# Side-chain replacements in a minibinder against a manganese transport regulator

The target was the manganese transport regulator from Methanothermobacter.

Target sequence: MELTRSMENYLETLYRLSSHGIVKTSDLSSRMNVRPSSVTQMLKRLHEMGLVIYHPYLGAELTDEGREIAEMVLRRHMILECFFHNVLGMDLDSSYEEASRMKHELFRETELALMRYLRNPARCPHGIPIP

Starting binder: SRKLRRFLRAFPRREQRALLEAARHATPPERGFFDWLVERAARVRSRRSLRALKLLAAPFVRAVGEQNGIPFPFSR

Structure prediction before any mutation:
Amino acid sequence: MELTRSMENYLETLYRLSSHGIVKTSDLSSRMNVRPSSVTQMLKRLHEMGLVIYHPYLGAELTDEGREIAEMVLRRHMILECFFHNVLGMDLDSSYEEASRMKHELFRETELALMRYLRNPARCPHGIPIP
Amino acid sequence: SRKLRRFLRAFPRREQRALLEAARHATPPERGFFDWLVERAARVRSRRSLRALKLLAAPFVRAVGEQNGIPFPFSR
């Protein structure tokens, strides 16, 4: 089963917005700048795939499998942020946005090599722990 | 230089020129990254991994080039 870039973005956003609970549909819609109806359709699809638990009229929360994927996507995003910001000198916003586009193209071999190159950073450039 | 030539062959000529020009103007950290790309590309075992490494070339050229007037020939 291959995940789309959009699915990966949703799982990452759920992880970023979740501390321990349900992430509201409205919060996802606002954060991702997409229509609430699109959010609902994607959450239902992710639910059918076993990656989220969808709660009608409220939102969703990650399953263990969904969280594992979300952590991988977020890790790749943050590793790339470190590269763009700390090595190439790009500002924080540009680093975030470029990393957001490129994270879907990383695979495990390249992710690990880049992580070693960067000397295994513990935190992204915003100071948030890398999962 | 043999690894460098092999790395560059993966790109169209306009991109090759931009990469070399960017490497010439790069700060030590940026140049270290370029050298790492060249070395790593020689050692990857899969086309997927090579493609991922090649994708890092564009942001390298963009970052260096904006400060040094280097044309950005890469597609999106």

All structures and binding changes here were computed predictions, not lab measurements.

## Design 1: P29M+E30W+W36F+V44N

In binder helix 3, W36 rested against target A113, L114 and Y117, while P29 grazed target V87 and Y117, and E30 grazed V87 and L88. The binder's loop residue V44 just reached target E109.

Carrying these replacements, the binder was predicted to bind worse than the starting sequence, which remained the incumbent. No reliable pose emerged. The smaller ring at 36 may have covered less hydrophobic surface, but any of the four changes could have been responsible.

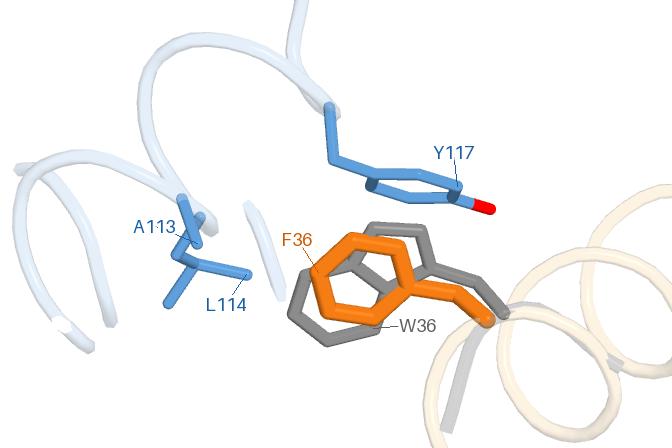
W36F overlaid on the earlier pose near target A113, L114 and Y117, with the old side chain gray, the new one orange and target residues blue. These views use one predicted model apiece and draw its polar contacts as dashes; the text goes by what most predictions agree on, which may be fewer bonds.

## Design 2: L56G

L56, in binder helix 4, lay against target F83 and M102. The predicted consequence of putting glycine there was a loss in binding.

The variant could not be placed with confidence. Glycine removes the side chain and tends to destabilize helices, so the cost probably came from lost hydrophobic packing, a looser helix or both.

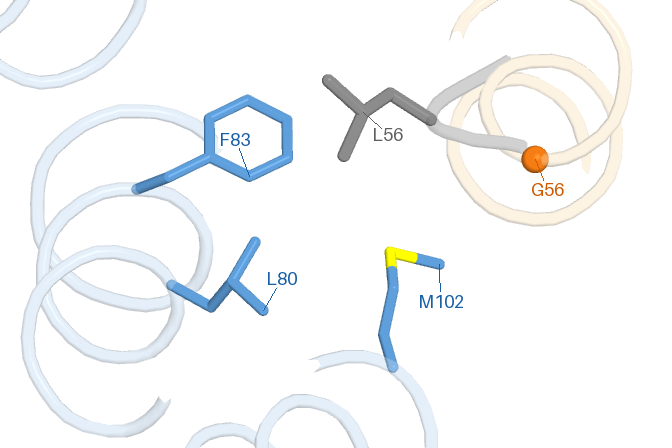
L56G overlaid on the earlier pose, with target L80, F83 and M102.

## Design 3: R40M+L56Q

Binder R40, in helix 3, touched target A113, and L56 met target F83 and M102. Compared with the incumbent, the variant's modelled binding was judged worse.

Its pose was uncertain. A polar amide would plausibly suit that greasy patch less well than leucine, though R40M may also have contributed.

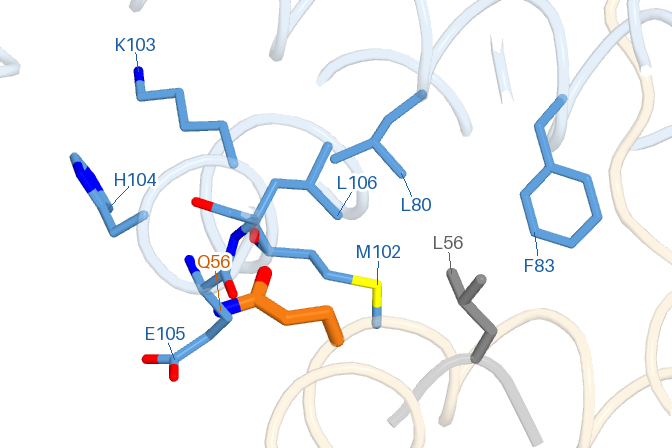
L56Q superimposed on the earlier pose, with target residues including L80, F83 and M102.

## Design 4: L53Y+F60Q

In binder helix 4, L53 sat against target T110 and F60 brushed target L88. With both replaced, the binder was expected to bind less well than the incumbent.

There was no trustworthy pose to inspect. Tyrosine may have been too bulky, or glutamine too polar beside a leucine.

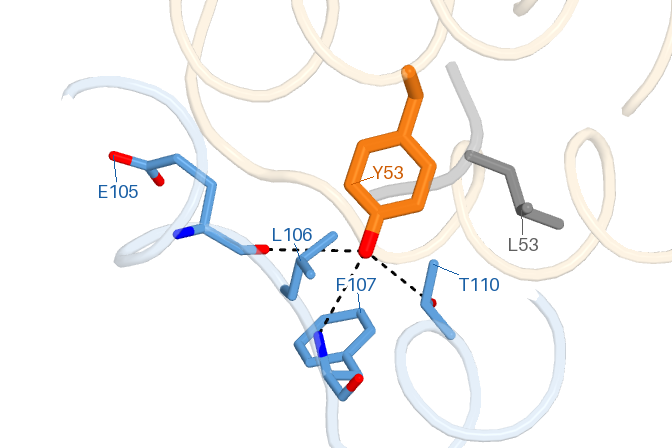
L53Y with target E105, L106, F107 and T110.

## Design 5: E30R

Binder E30 made only glancing contact with target V87 and L88. Reversing its charge brought a large predicted gain in binding, and this design became the incumbent.

R30 lay against target L88 and hydrogen-bonded to its backbone, while binder P29 settled onto target V87. Arginine can donate a hydrogen bond to a backbone carbonyl, which glutamate normally cannot, and that likely helped anchor this end of helix 3.

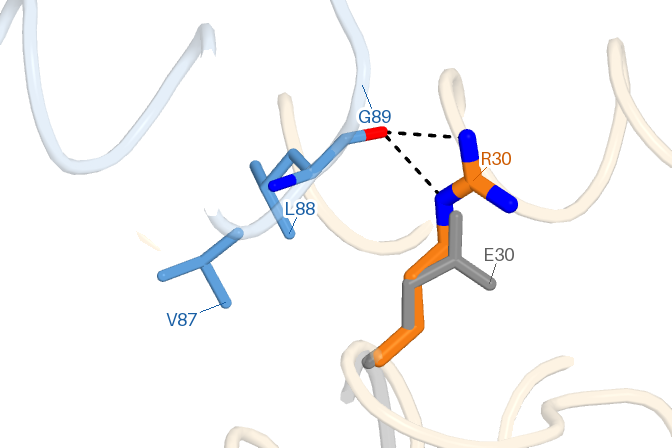
E30R beside target V87, L88 and G89.

## Design 6: P29I+R30E+R40I+S46T

In the new incumbent, P29 touched target V87 and R30 held the target's L88 backbone. Binder R40 contacted target A113 and formed a salt bridge with E109, which the binder's loop residue S46 grazed. The variant's computed binding was judged far worse.

No dependable pose was found. Undoing the helpful E30R was the obvious suspect, although the other replacements could have added to the loss.

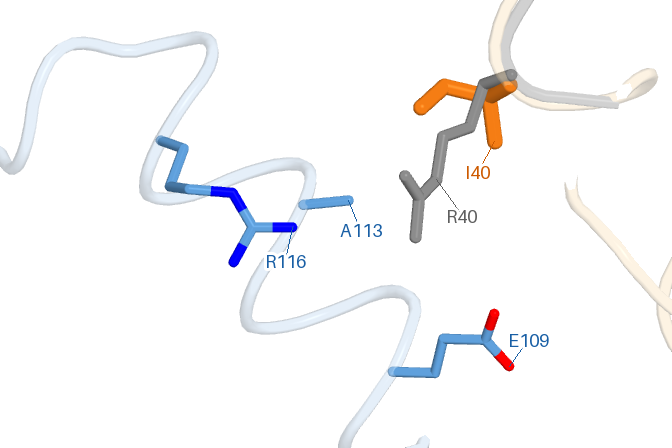
R40I overlaid on the earlier pose, with target E109, A113 and R116.

## Design 7: R40Y+R51H+L56S+F60Y

Binder R40 engaged target E109 and A113, and L56 covered target F83 and M102. Binder R51 and F60 only skimmed target E105 and L88, respectively. Carrying this set, the binder was predicted to bind far worse than the incumbent.

The pose was unresolved. Like glycine and glutamine before it, serine took hydrophobic bulk away from position 56, a plausible cause that this design did not isolate.

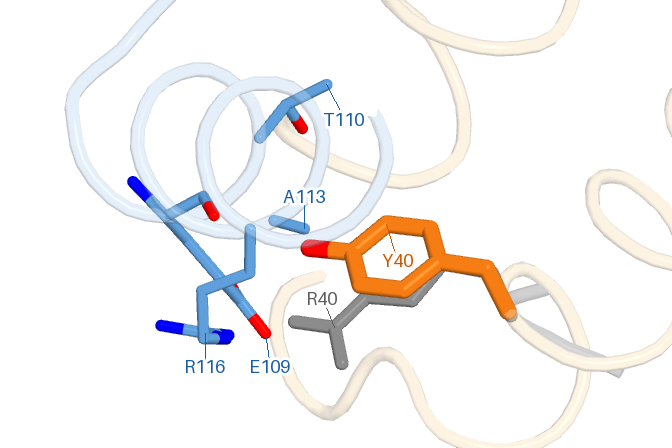
R40Y superimposed on the earlier pose, with target E109, T110, A113 and R116.

## Design 8: A52M

A52, in binder helix 4, touched target T110. The modelled effect of methionine was a gain in binding, making this the incumbent.

M52 kept T110 and also reached target L80, E105 and L106. Elsewhere, binder R51 formed a salt bridge with target E105, and binder F60 closed onto target L88. The long, flexible side chain probably filled space that alanine had left open.

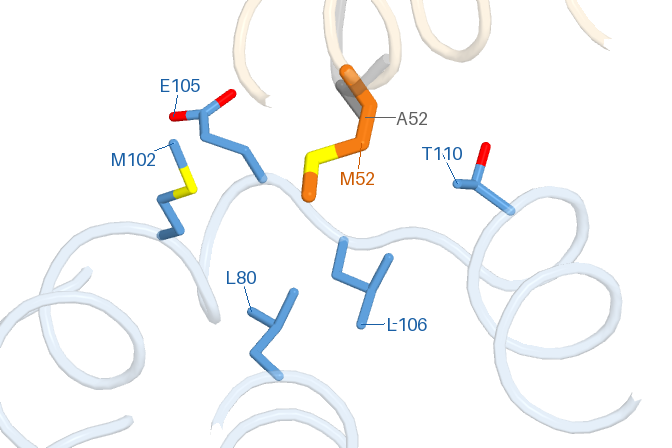
A52M among target L80, M102, E105, L106 and T110.

## Design 9: P29I

Binder P29 rested on target V87. Set against the incumbent, the isoleucine variant was judged far worse in predicted binding.

I29 still met V87, and binder L56 picked up target M102, so the contacts did not explain the drop.

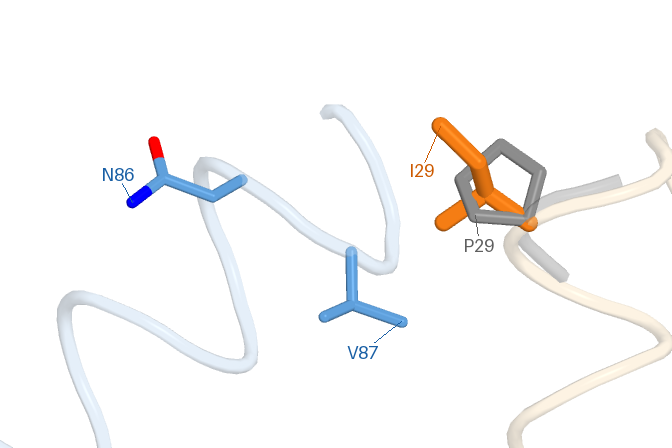
P29I next to target N86 and V87.

## Design 10: R40K

In this incumbent, R40 leaned on target A113. With lysine there, the binder was expected to bind far worse.

K40 preserved both the positive charge and the A113 contact, and binder L56 again gained target M102. Nothing in those contacts accounted for such a loss.

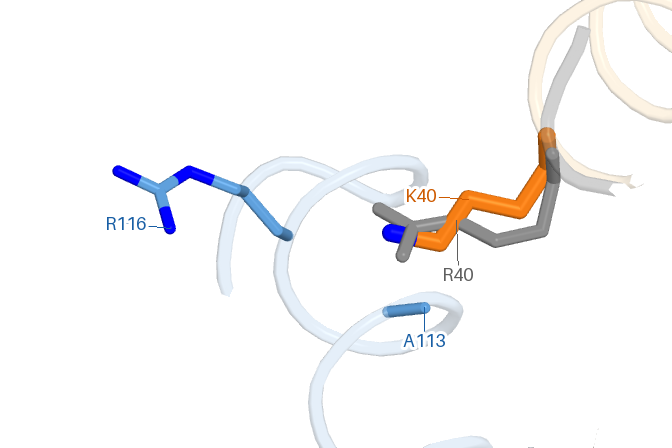
R40K with target A113 and R116.

## Design 11: P29I+G32E+R40E+M52S

Binder P29 and R40 touched target V87 and A113, respectively, G32 just reached target Y117, and M52 spanned target L80, E105, L106 and T110. The computed consequence was a gain in binding, and all four replacements were carried forward.

S52 lay against target F107 and T110, hydrogen-bonding to the F107 backbone and to T110. Binder I29, E32 and E40 kept their predecessors' contacts. Binder L55 gained target M102, while R51 lost its salt bridge to target E105.

Serine's hydrogen bonds may have compensated for methionine's bulk, but no single replacement could be credited. P29I had been very costly alone, which suggested that its effect depended on the surrounding sequence.

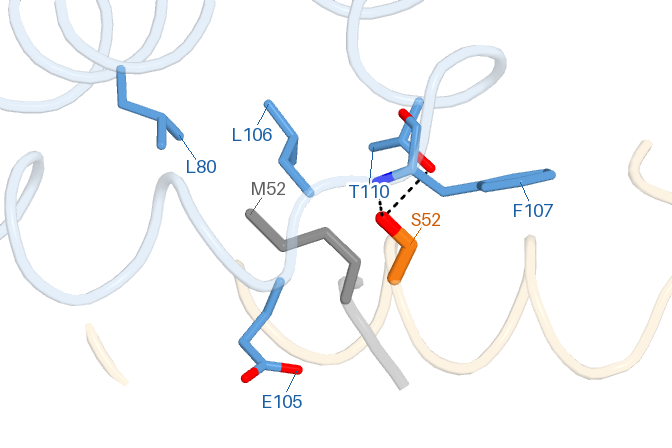
M52S among target L80, E105, L106, F107 and T110.

## Design 12: F33Y+V44M+S49D+L55I

F33, in binder helix 3, nestled against target F83, V87 and Y117, with a backbone hydrogen bond to Y117. Binder V44 grazed target E109, S49 hydrogen-bonded to it, and L55 touched target M102 and E105. Against the incumbent, modelled binding was judged far worse.

Y33 kept only its packing with F83 and Y117, M44 reached target E109 and T110, and I55 retained leucine's partners. D49 hydrogen-bonded with E109 and T110 but put its negative charge beside E109. Binder I29 lost target V87, and the contacts of binder S52 shifted. Charge repulsion or the loosened hold on V87 may have outweighed the added bonds.

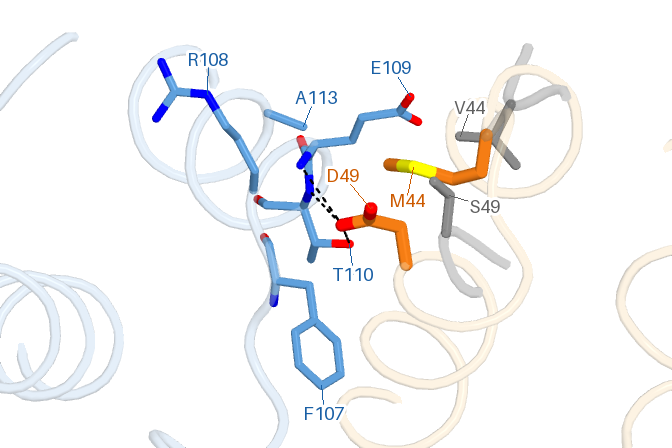
S49D and V44M with target F107, R108, E109, T110 and A113.

## Design 13: L53A

Binder L53 sat against target T110. Carrying alanine instead, the binder was predicted to bind far worse than the incumbent.

A53 hardly reached T110, and binder F33 lost its backbone hydrogen bond to target Y117. That distant change suggested that leucine helped seat the binder as a whole.

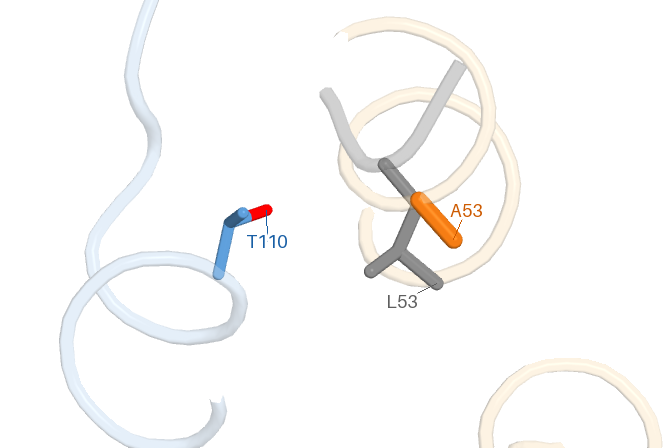
L53A opposite target T110.

## Design 14: R30E+S52A

Binder R30 bonded to the target's L88 backbone, and S52 to the target's F107 backbone and T110. Restoring both starting residues produced a large loss in predicted binding.

E30 merely brushed target V87 and L88, A52 kept only its packing against T110, and binder L55 lost target M102. The missing hydrogen bonds were a likely cause, though only position 30 had a matching single-replacement comparison, in design 5.

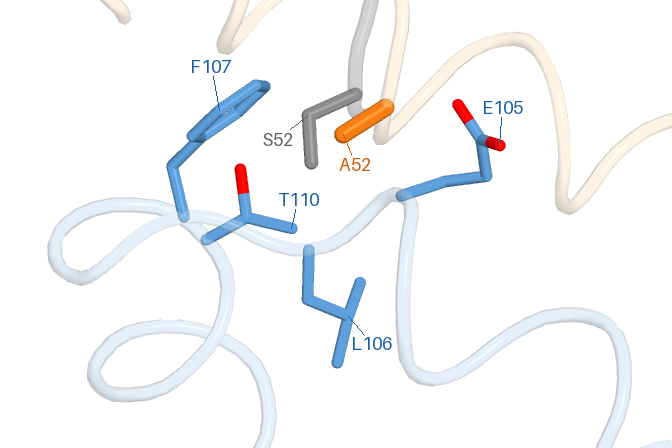
S52A with target E105, L106, F107 and T110.

## Design 15: L55A

Binder L55 lay across target M102 and E105. When the variant was compared with the incumbent, its computed binding came out worse.

A55 scarcely reached either residue. Binder S49 gained contacts with target E109 and T110, while S52 traded its F107 packing and T110 hydrogen bond for a bond to the target's E105 backbone. These adjustments apparently did not make up for leucine's lost surface.

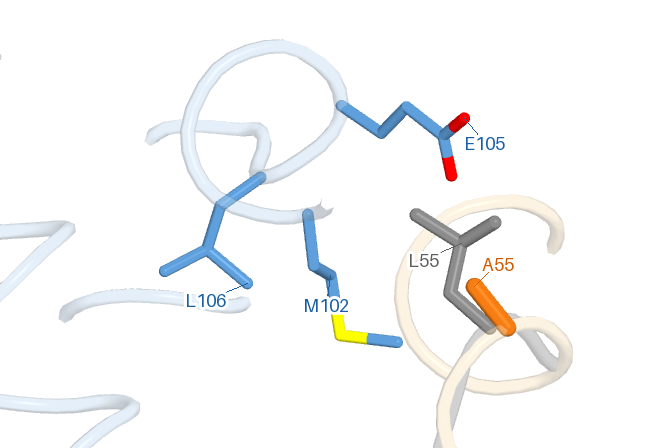
L55A beside target M102, E105 and L106.

## Design 16: R30Q+P59A

Binder R30 lay against target L88 and bonded to its backbone, while P59, within helix 4, touched target F84 and M102. With this pair replaced, the binder was predicted to bind better, and it became the incumbent.

Q30 kept the backbone bond, and A59 kept F84. Binder Q67 also bonded to the L88 backbone, and A63 reached target M90. Binder S52 lost its F107 packing and T110 hydrogen bond, and L55 lost M102.

Glutamine's amide suggested that a donor at 30 could suffice without a positive charge, and removing proline may have relaxed helix 4. Neither replacement was tested alone.

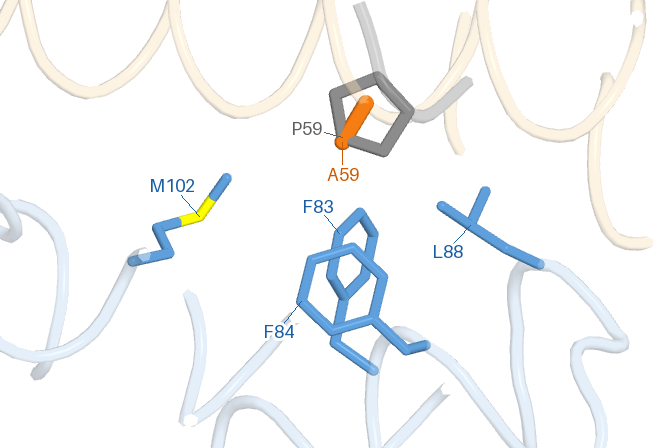
P59A with target F83, F84, L88 and M102.

## The resulting binder

Design 16 was the best overall, with far better predicted binding than the start and a confidently modelled interface. It carried P29I+E30Q+G32E+R40E+A52S+P59A.

Final sequence: SRKLRRFLRAFPRREQRALLEAARHATPIQREFFDWLVEEAARVRSRRSLRSLKLLAAAFVRAVGEQNGIPFPFSR

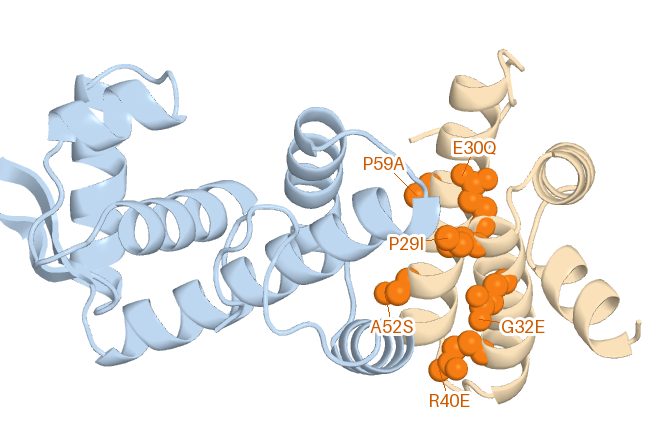
The whole final complex, with the target pale blue, the binder pale orange and side chains that differ from the start as orange spheres.

## What this target wants from a binder

The predictions favored a hydrophobic face built from two binder helices. On helix 3, aromatic F33 and W36 covered target F83, V87, A113, L114 and Y117. On helix 4, leucines 53, 55 and 56 met target T110, E105 and F83, respectively, and trimming any one weakened predicted binding. Binder A59, F60 and A63 extended that face over target F84, L88 and M90.

They also favored hydrogen bonds to the target's backbone. The clearest case was a donor at binder position 30, arginine or glutamine, reaching target L88. At binder position 52, methionine beat alanine, and serine bonded to the target's F107 backbone as part of a successful combination. In the final model, binder S49, R51 and R62 supplied polar partners for target E109, E105 and E98.

The predictions disfavored glutamate at 30 and very small side chains at the three leucine positions. Polar residues at 56 and an acid at 49 also looked unfavorable, but appeared only in combinations. Binder positions 29 and 40 gave no simple rule: P29I and R40K each fared badly alone, yet I29 and E40 belonged to the best design, so replacements there are worth checking in each new background.